# Fitting a nanobody to pyridoxine/pyridoxamine 5'-phosphate oxidase

A surface that mixes aromatic rings with positive and negative charges poses a chemical problem: a binder must cover the greasy parts while finding partners for any polar groups it takes out of water. The target here, pyridoxine/pyridoxamine 5'-phosphate oxidase from Actinomycetes, presents such a site to a 123-residue nanobody. All structures and binding outcomes below are computed, and none comes from an assay.

Target sequence: MGVELSEAVRALIDGRNYAALATINADGGPQTSAMWVGRDGDDLLFSTVAGRSKERNMRRDPRVSVTIMDREDPERYTEIRGRASITPDPERSLDNELSHKYDGRDAGPDAPGAERVIVRVVAERVTGHVR

Starting nanobody: QVQLQESGGGLVQAGGSLRLTCALSERFNPLYNLGWFRQPPGKEREFVASLLWAFGSTHYTDSVKGRFTISRDNAENTLYLQMNSLKTEDTAVYYCAAGESGDPSDPEDYDYWGQGTQVTVSS

The two are predicted to dock like this:
């Protein structure tokens, strides 16, 4: 069961702000990477490829933390803690949507054999300066 | 079709220098890591250096720190590896690679790979 996001948090996600996505490595240490982010209702969406270290991390341990800072005023930030689930994106619909949002065009082709996936994060706790 | 093509390998004496070039056929989004990996004779492919395209942040394996420099040329869409003070243990096939932002030292986080260029360091 996820929590509702405020208008202000939704605006941070909807803007062209980059997300820092933290996942848990097999040894329990964190891994953080910069990502494009989208939204479906109050869920966060990320596009990645099956087999990546972050994707393997989230399949093993779905706990994640996502920080989004306003590009113009980085002290306006939110941290969203939640759980990830992963589903296939064979049509690359999210990949293209995010590419349009951030880069103004459809995503380029994936490498041969790549399996694009959607990471859905259901928010469990919101912290930071924007809540 | 994204393609990466290495060049600049060859035979060099220990203590010498080489510069490897990786030509990229397309621009990647700014959150891609670009990297160099190498495969020594009879060994597994290993991480050498990486560069995050957007910010120019670099990361090096310990054995090459201070000797190797990764860099880029945005206008030519090219990645470089300057290799100085070469040692015989640097002998390997060198590969350039590109992938979305993740663990820059993990080859599984790279989607595109070049064909490789041989570097041989003689004593």
């Amino acid at each position: 069961m996820g929590v509702e996001l405020s208008e202000a948090v939704r605006a941070l996600i909807d803007g062209r702000n980059y997300a820092a996505l933290a996942t848990i490595n097999a040894d329990g240490g964190p891994q953080t990477s910069a990502m494009w982010v989208g939204r479906d209702g109050d869920d966060l969406l990320f596009s990645t490829v099956a087999g990546r270290s972050k994707e393997r991390n989230m399949r093993r341990d779905p706990r994640v933390s996502v920080t989004i800072m306003d590009r113009e005023d980085p002290e306006r930030y939110t941290e969203i803690r939640g759980r990830a689930s992963i589903t296939p994106d064979p049509e690359r619909s999210l990949d293209n949507e995010l590419s349009h949002k951030y880069d103004g065009r459809d995503a380029g082709p994936d490498a041969p054999g790549a399996e694009r996936v959607i990471v859905r994060v259901v928010a469990e706790r919101v912290t930071g300066h924007v809540r | 079709q994204v393609q990466l093509q290495e060049s600049g390998g060859g035979l060099v004496q220990a203590g010498g220098s080489l510069r490897l070039t990786c030509a990229l056929s397309e621009r990647f989004n700014p959150l891609y890591n670009l990297g160099w990996f190498r495969q020594p004779p009879g060994k597994e492919r290993e991480f050498v250096a990486s560069l995050l395209w957007a910010f120019g942040s670099t990361h090096y394996t310990d054995s090459v720190k201070g000797r190797f420099t990764i860099s880029r040329d945005n206008a030519e869409n090219t990645l470089y590896l300057q290799m100085n003070s070469l040692k015989t243990e640097d002998t390997a096939v060198y590969y350039c690679a590109a992938g979305e932002s993740g663990d820059p030292s993990d080859p599984e986080d790279y989607d595109y790979w070049g064909q490789g260029t041989q570097v041989t360091v003689s004593s």

Numbering runs sequentially along each chain and follows no antibody scheme. Mutations are always in the nanobody, and target residues are marked as such. Each step mutates the working design, the best so far. At first this is the starting nanobody, which cannot be placed reliably on the target.

## Step 1: D103S and E108Y

Is predicted binding impaired by D103S and E108Y? Yes, it is impaired. The pair removes two negative charges from CDR3, but neither design has a dependable pose, so contacts cannot explain the decline. Both mutations are dropped.

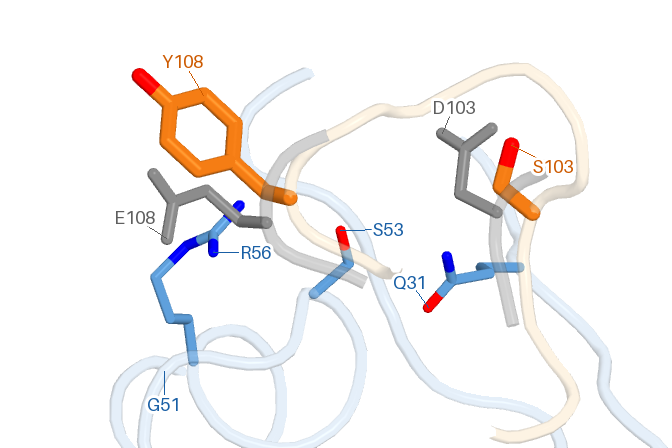
D103S and E108Y with target Q31, G51, S53 and R56, showing old side chains in gray, new ones in orange and target residues in blue. These views use one predicted model apiece and draw its polar contacts as dashes; the text counts only contacts that most of the models share.

## Step 2: P30D and Y112F

Do P30D and Y112F weaken or strengthen predicted binding? They strengthen it greatly, and a defined pose emerges. In CDR1, D30 hydrogen-bonds to target Y18 and W36 and rests against that tyrosine. In CDR3, F112 lies against target D110 and A111.

A carboxylate can accept hydrogen bonds from tyrosine and tryptophan, as proline's ring cannot, while phenylalanine has no hydroxyl needing a partner. Either mutation could contribute, and both enter the working design.

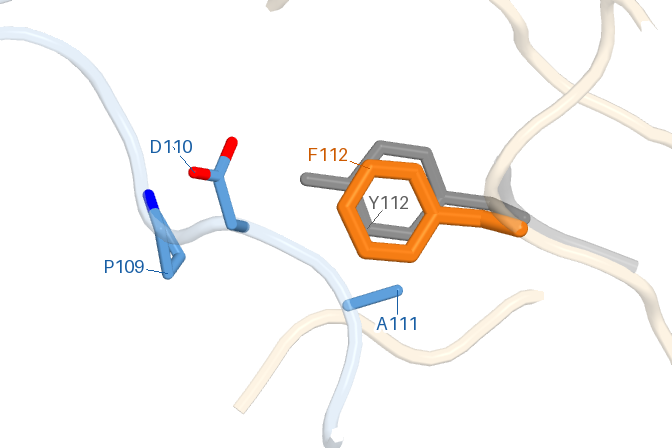
Y112F with target P109, D110 and A111.

## Step 3: S101L

Does S101L damage predicted binding? It does; binding suffers. S101, in CDR3, hydrogen-bonds to target K54 and the backbone of target A34, whereas leucine bonds only to the lysine, through its own backbone. Nanobody E100 also trades a backbone hydrogen bond to target R52 for packing and a salt bridge. Here, losing the hydroxyl may outweigh those gains, and the working design is unchanged.

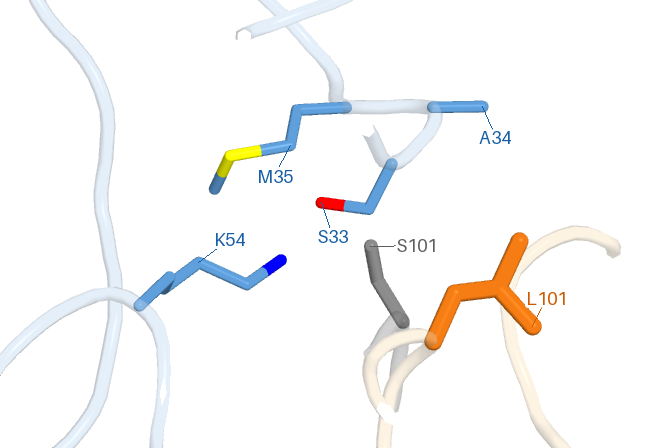
S101L with target S33, A34, M35 and K54.

## Step 4: D30G and F112Y

What verdict would you give D30G with F112Y? Very unfavourable; predicted binding falls sharply, and the pose becomes uncertain. Glycine removes the carboxylate that engages target Y18 and W36, while tyrosine returns a hydroxyl to the ring beside target D110 and A111. The two effects cannot be separated, and neither mutation is kept.

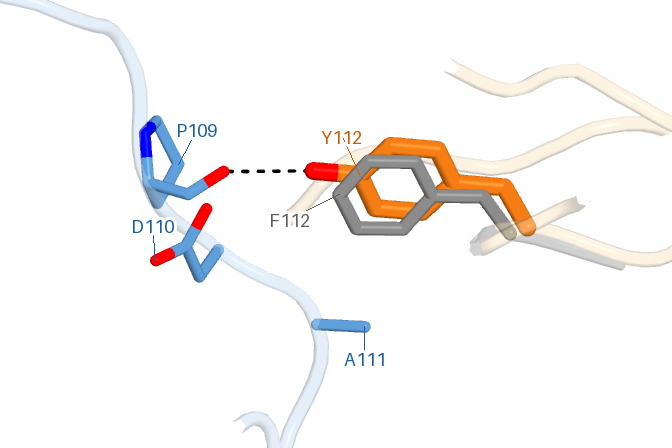
F112Y with target P109, D110 and A111.

## Step 5: E108Q

Does E108Q improve predicted binding? No, it is roughly neutral. E108, in CDR3, only grazes target G51, R52 and R56, while glutamine hydrogen-bonds to target R56. The new bond may just offset the loss of a negative charge near two arginines. The mutation is not adopted.

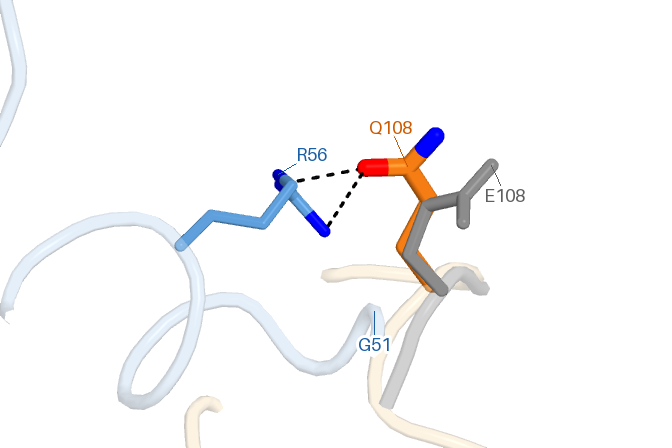
E108Q with target G51 and R56.

## Step 6: D111G

Is predicted binding impaired by D111G? Not at all; it is enhanced. This CDR3 position gives up a salt bridge with target R52, leaving glycine in faint contact with target R52 and A111. Nanobody E100 loses its backbone hydrogen bond to target R52 and approaches the like-charged target D95, and S101 loses a hydrogen bond to target K54.

These contacts do not explain the gain, though glycine may let the loop adopt a less strained shape. D111G joins the working design.

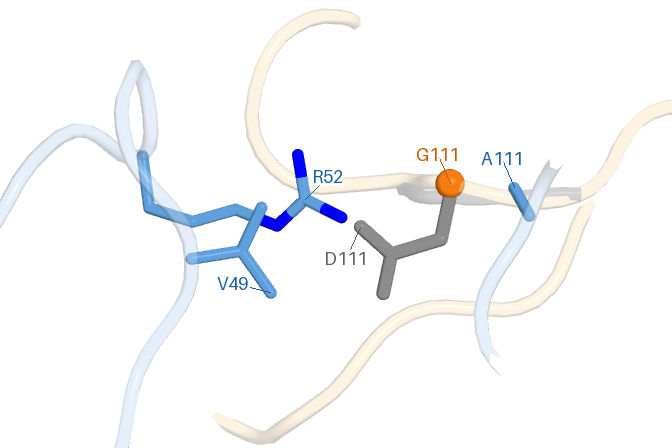
D111G with target V49, R52 and A111.

## Step 7: L31F and F112T

Do L31F and F112T weaken or strengthen predicted binding? They weaken it severely, leaving no trustworthy pose. L31, in CDR1, nestles against target Y18, A34, M35 and W36, where a rigid ring may fit poorly. Threonine, meanwhile, offers target D110 and A111 much less surface than F112 does. Both mutations are discarded.

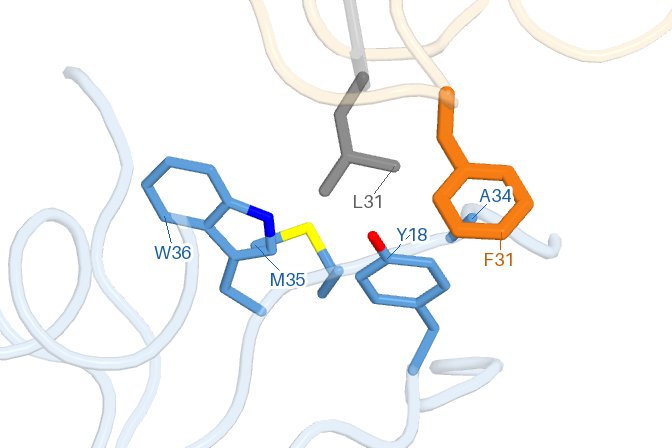
L31F with target Y18, A34, M35 and W36.

## Step 8: L31G and D109K

Do L31G and D109K damage predicted binding? They do; it suffers, and the nanobody sits differently. Glycine replaces leucine's packing with glancing contact at target S33, A34, M35 and K54. In CDR3, D109 lies against target R52 and S53 and hydrogen-bonds to that serine's side chain and backbone, whereas lysine finds no lasting partner.

Lost hydrophobic surface and a positive charge near target arginines are both plausible causes. Neither mutation is kept.

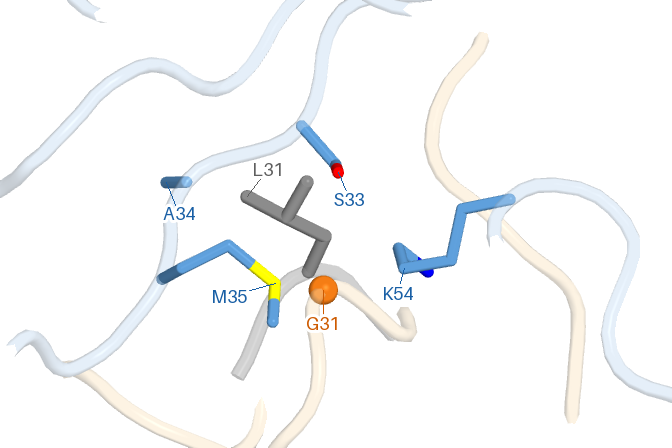
L31G with target S33, A34, M35 and K54, the old nanobody laid onto the new pose.

## Step 9: D30L and F112Y

What verdict would you give D30L with F112Y? Strongly unfavourable; predicted binding goes far down. D30 hydrogen-bonds to target Y18 and packs against it, but leucine merely brushes it. Y112 exchanges the packing at target D110 and A111 for a hydrogen bond to the backbone of target P109, and nanobody E100 no longer crowds target D95. These gains apparently cannot repay the losses, and the pair is dropped.

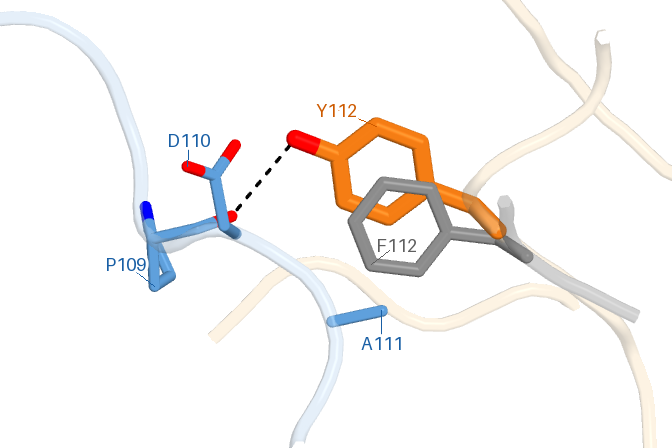
F112Y with target P109, D110 and A111.

## Step 10: L31F

Does L31F alone improve predicted binding? No, it makes it worse. Phenylalanine still meets target Y18 and A34 but loses target M35 and W36, suggesting that branched leucine fits this patch better. Nanobody E100 again leaves target D95 without rescuing the result, and L31 stays.

Step 7 makes the same mutation in the same working design and fares much worse, which points to an added cost from F112T.

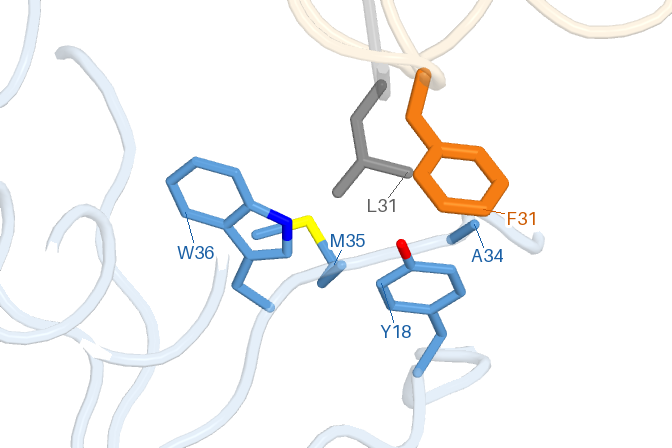
L31F with target Y18, A34, M35 and W36.

## Step 11: D30Y

Is predicted binding impaired by D30Y? Yes, it is impaired. The hydrogen bond and packing with target Y18 disappear, and tyrosine makes no consistent contact in their place. This single mutation suggests that the short carboxylate matters in its own right, in keeping with the glycine and leucine variants. D30 stays.

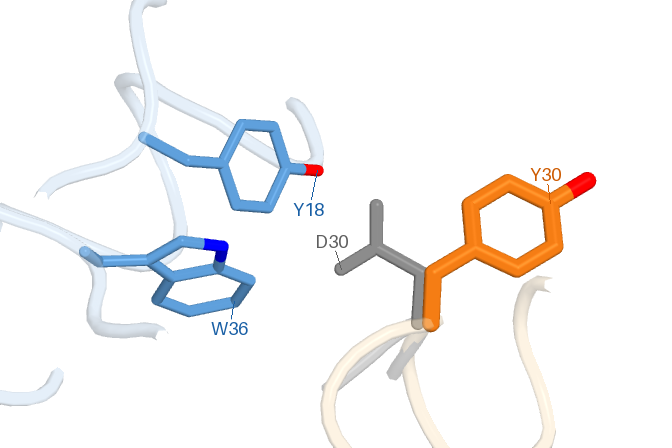
D30Y with target Y18 and W36.

## Step 12: N29W and F112V

Do N29W and F112V weaken or strengthen predicted binding? They weaken it greatly, and the nanobody can no longer be placed with confidence. N29, in CDR1, leans on target W36, where tryptophan may be too bulky. Valine may be too small to replace the ring against target D110 and A111. Neither can be singled out, and both are dropped.

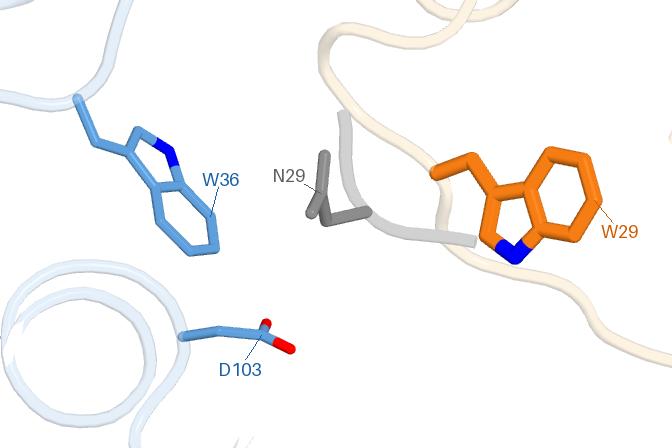
N29W with target W36 and D103.

## Step 13: S101L and E108S

Do S101L and E108S damage predicted binding? They do not; it improves. S108 keeps the backbone hydrogen bond to target R52 and adds a bond to target R56. L101 keeps its backbone bond to target K54 but loses serine's bond to target A34.

Given step 3, it is tempting to credit E108S. However, D111G has since altered the loop's contacts, so S101 may now have less to lose. The gain belongs to the pair, and both enter the working design.

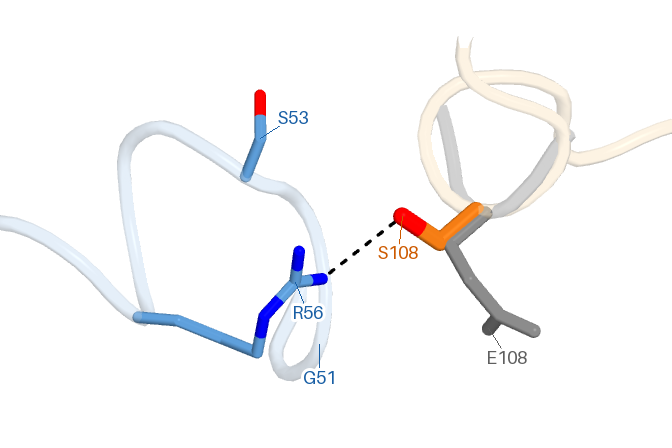
E108S with target G51, S53 and R56.

## Step 14: D106T

What verdict would you give D106T? Unfavourable; predicted binding goes down. D106, in CDR3, forms a salt bridge with target R56, while neutral threonine only skims target S53. The lost charge pair probably accounts for the decline, so this salt bridge seems less dispensable than the one in step 6. D106 stays.

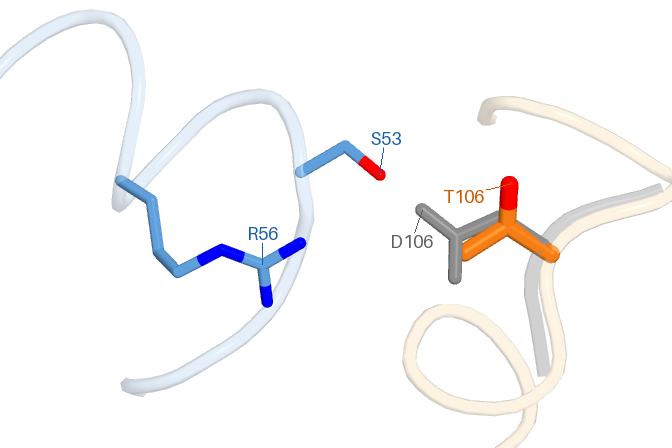
D106T with target S53 and R56.

## Step 15: L101Y

Does L101Y improve predicted binding? No, it makes it worse. Tyrosine retains the backbone hydrogen bond to target K54 and adds packing against target S33, while nanobody D109 gains contact with target R52. The contacts leave the decline unexplained, a reminder that touching more need not mean fitting better. L101 stays.

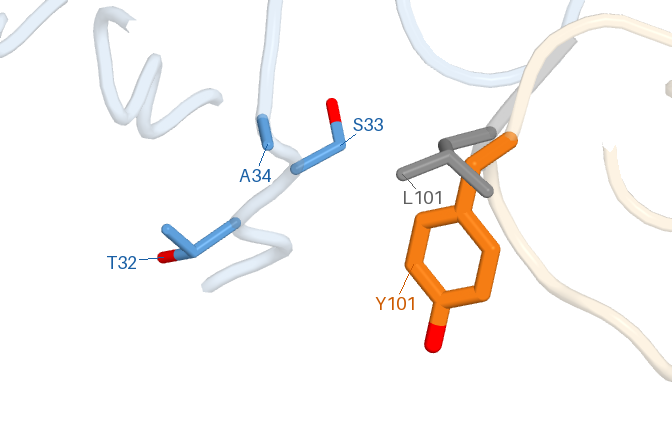
L101Y with target T32, S33 and A34.

## Step 16: E100Y and D109E

Is predicted binding impaired by E100Y and D109E? Yes, severely, and no reliable pose remains. Although near target D95, E100 in CDR3 forms a salt bridge with target R116, which tyrosine cannot replace. D109E preserves the charge, but its extra methylene may misalign the hydrogen bonds to target S53. Either could be responsible, and neither is kept.

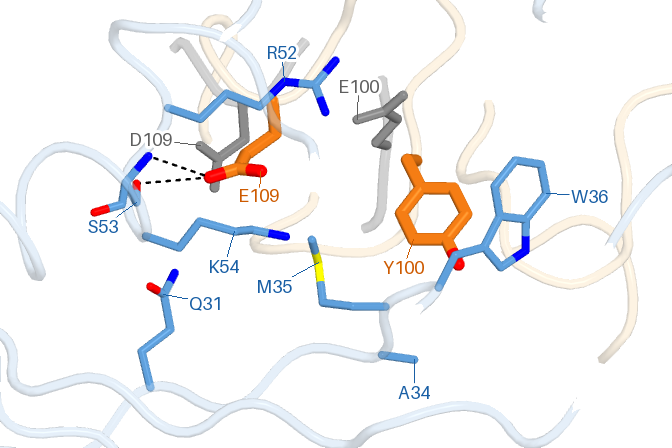
E100Y and D109E with target Q31, A34, M35, W36, R52, S53 and K54.

## Step 17: E100L and L101D

Do E100L and L101D weaken or strengthen predicted binding? They weaken it sharply, again leaving the pose undefined. Leucine cannot pair with target R116, and an acid one position along apparently fails to compensate, even with target K54 nearby. Aspartate may also carry a cost of its own if shielded from water. Both mutations are dropped.

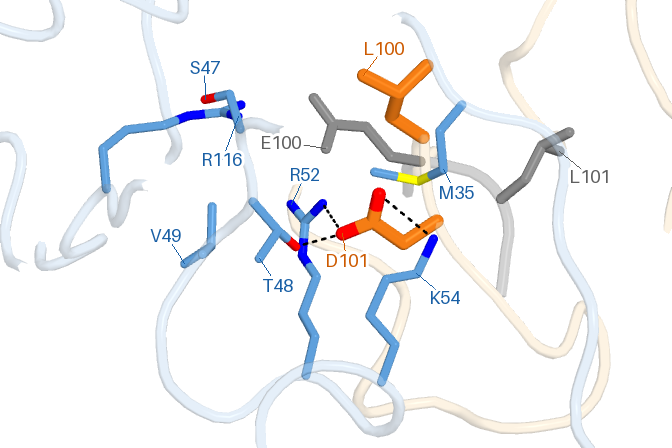
E100L and L101D with target M35, S47, T48, V49, R52, K54 and R116.

## The resulting design

The best design overall comes from step 13 and carries P30D, S101L, E108S, D111G and Y112F. It is predicted to bind far better than the start, with a confidently modelled interface.

Final nanobody: QVQLQESGGGLVQAGGSLRLTCALSERFNDLYNLGWFRQPPGKEREFVASLLWAFGSTHYTDSVKGRFTISRDNAENTLYLQMNSLKTEDTAVYYCAAGELGDPSDPSDYGFWGQGTQVTVSS

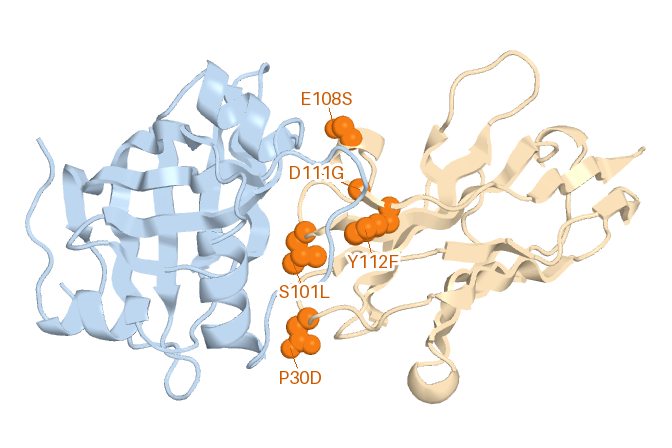
The final complex, with the target pale blue, the nanobody pale orange and side chains that differ from the start as orange spheres.

## What this target wants

In CDR1, the predictions favour leucine at 31 against target Y18, A34, M35 and W36, with N29 also resting on that tryptophan. They prefer aspartate at 30, although its earlier bond to target Y18 is not among the final model's contacts.

In CDR3, they favour well-placed acids: D106 for target R56 and, on evidence from paired mutations only, E100 for target R116 and D109 for target S53. Glycine is preferred to aspartate at 111, and in that setting L101 and S108 are favoured together, bonding to target K54, R52 and R56. Phenylalanine at 112 covers target D110 and A111, while framework V2 meets target P109.

The predictions argue against phenylalanine at 31, tyrosine at 30 or 101, and threonine at 106. Every pair that replaces F112 or E100 also fares far worse, so both residues are best left in place.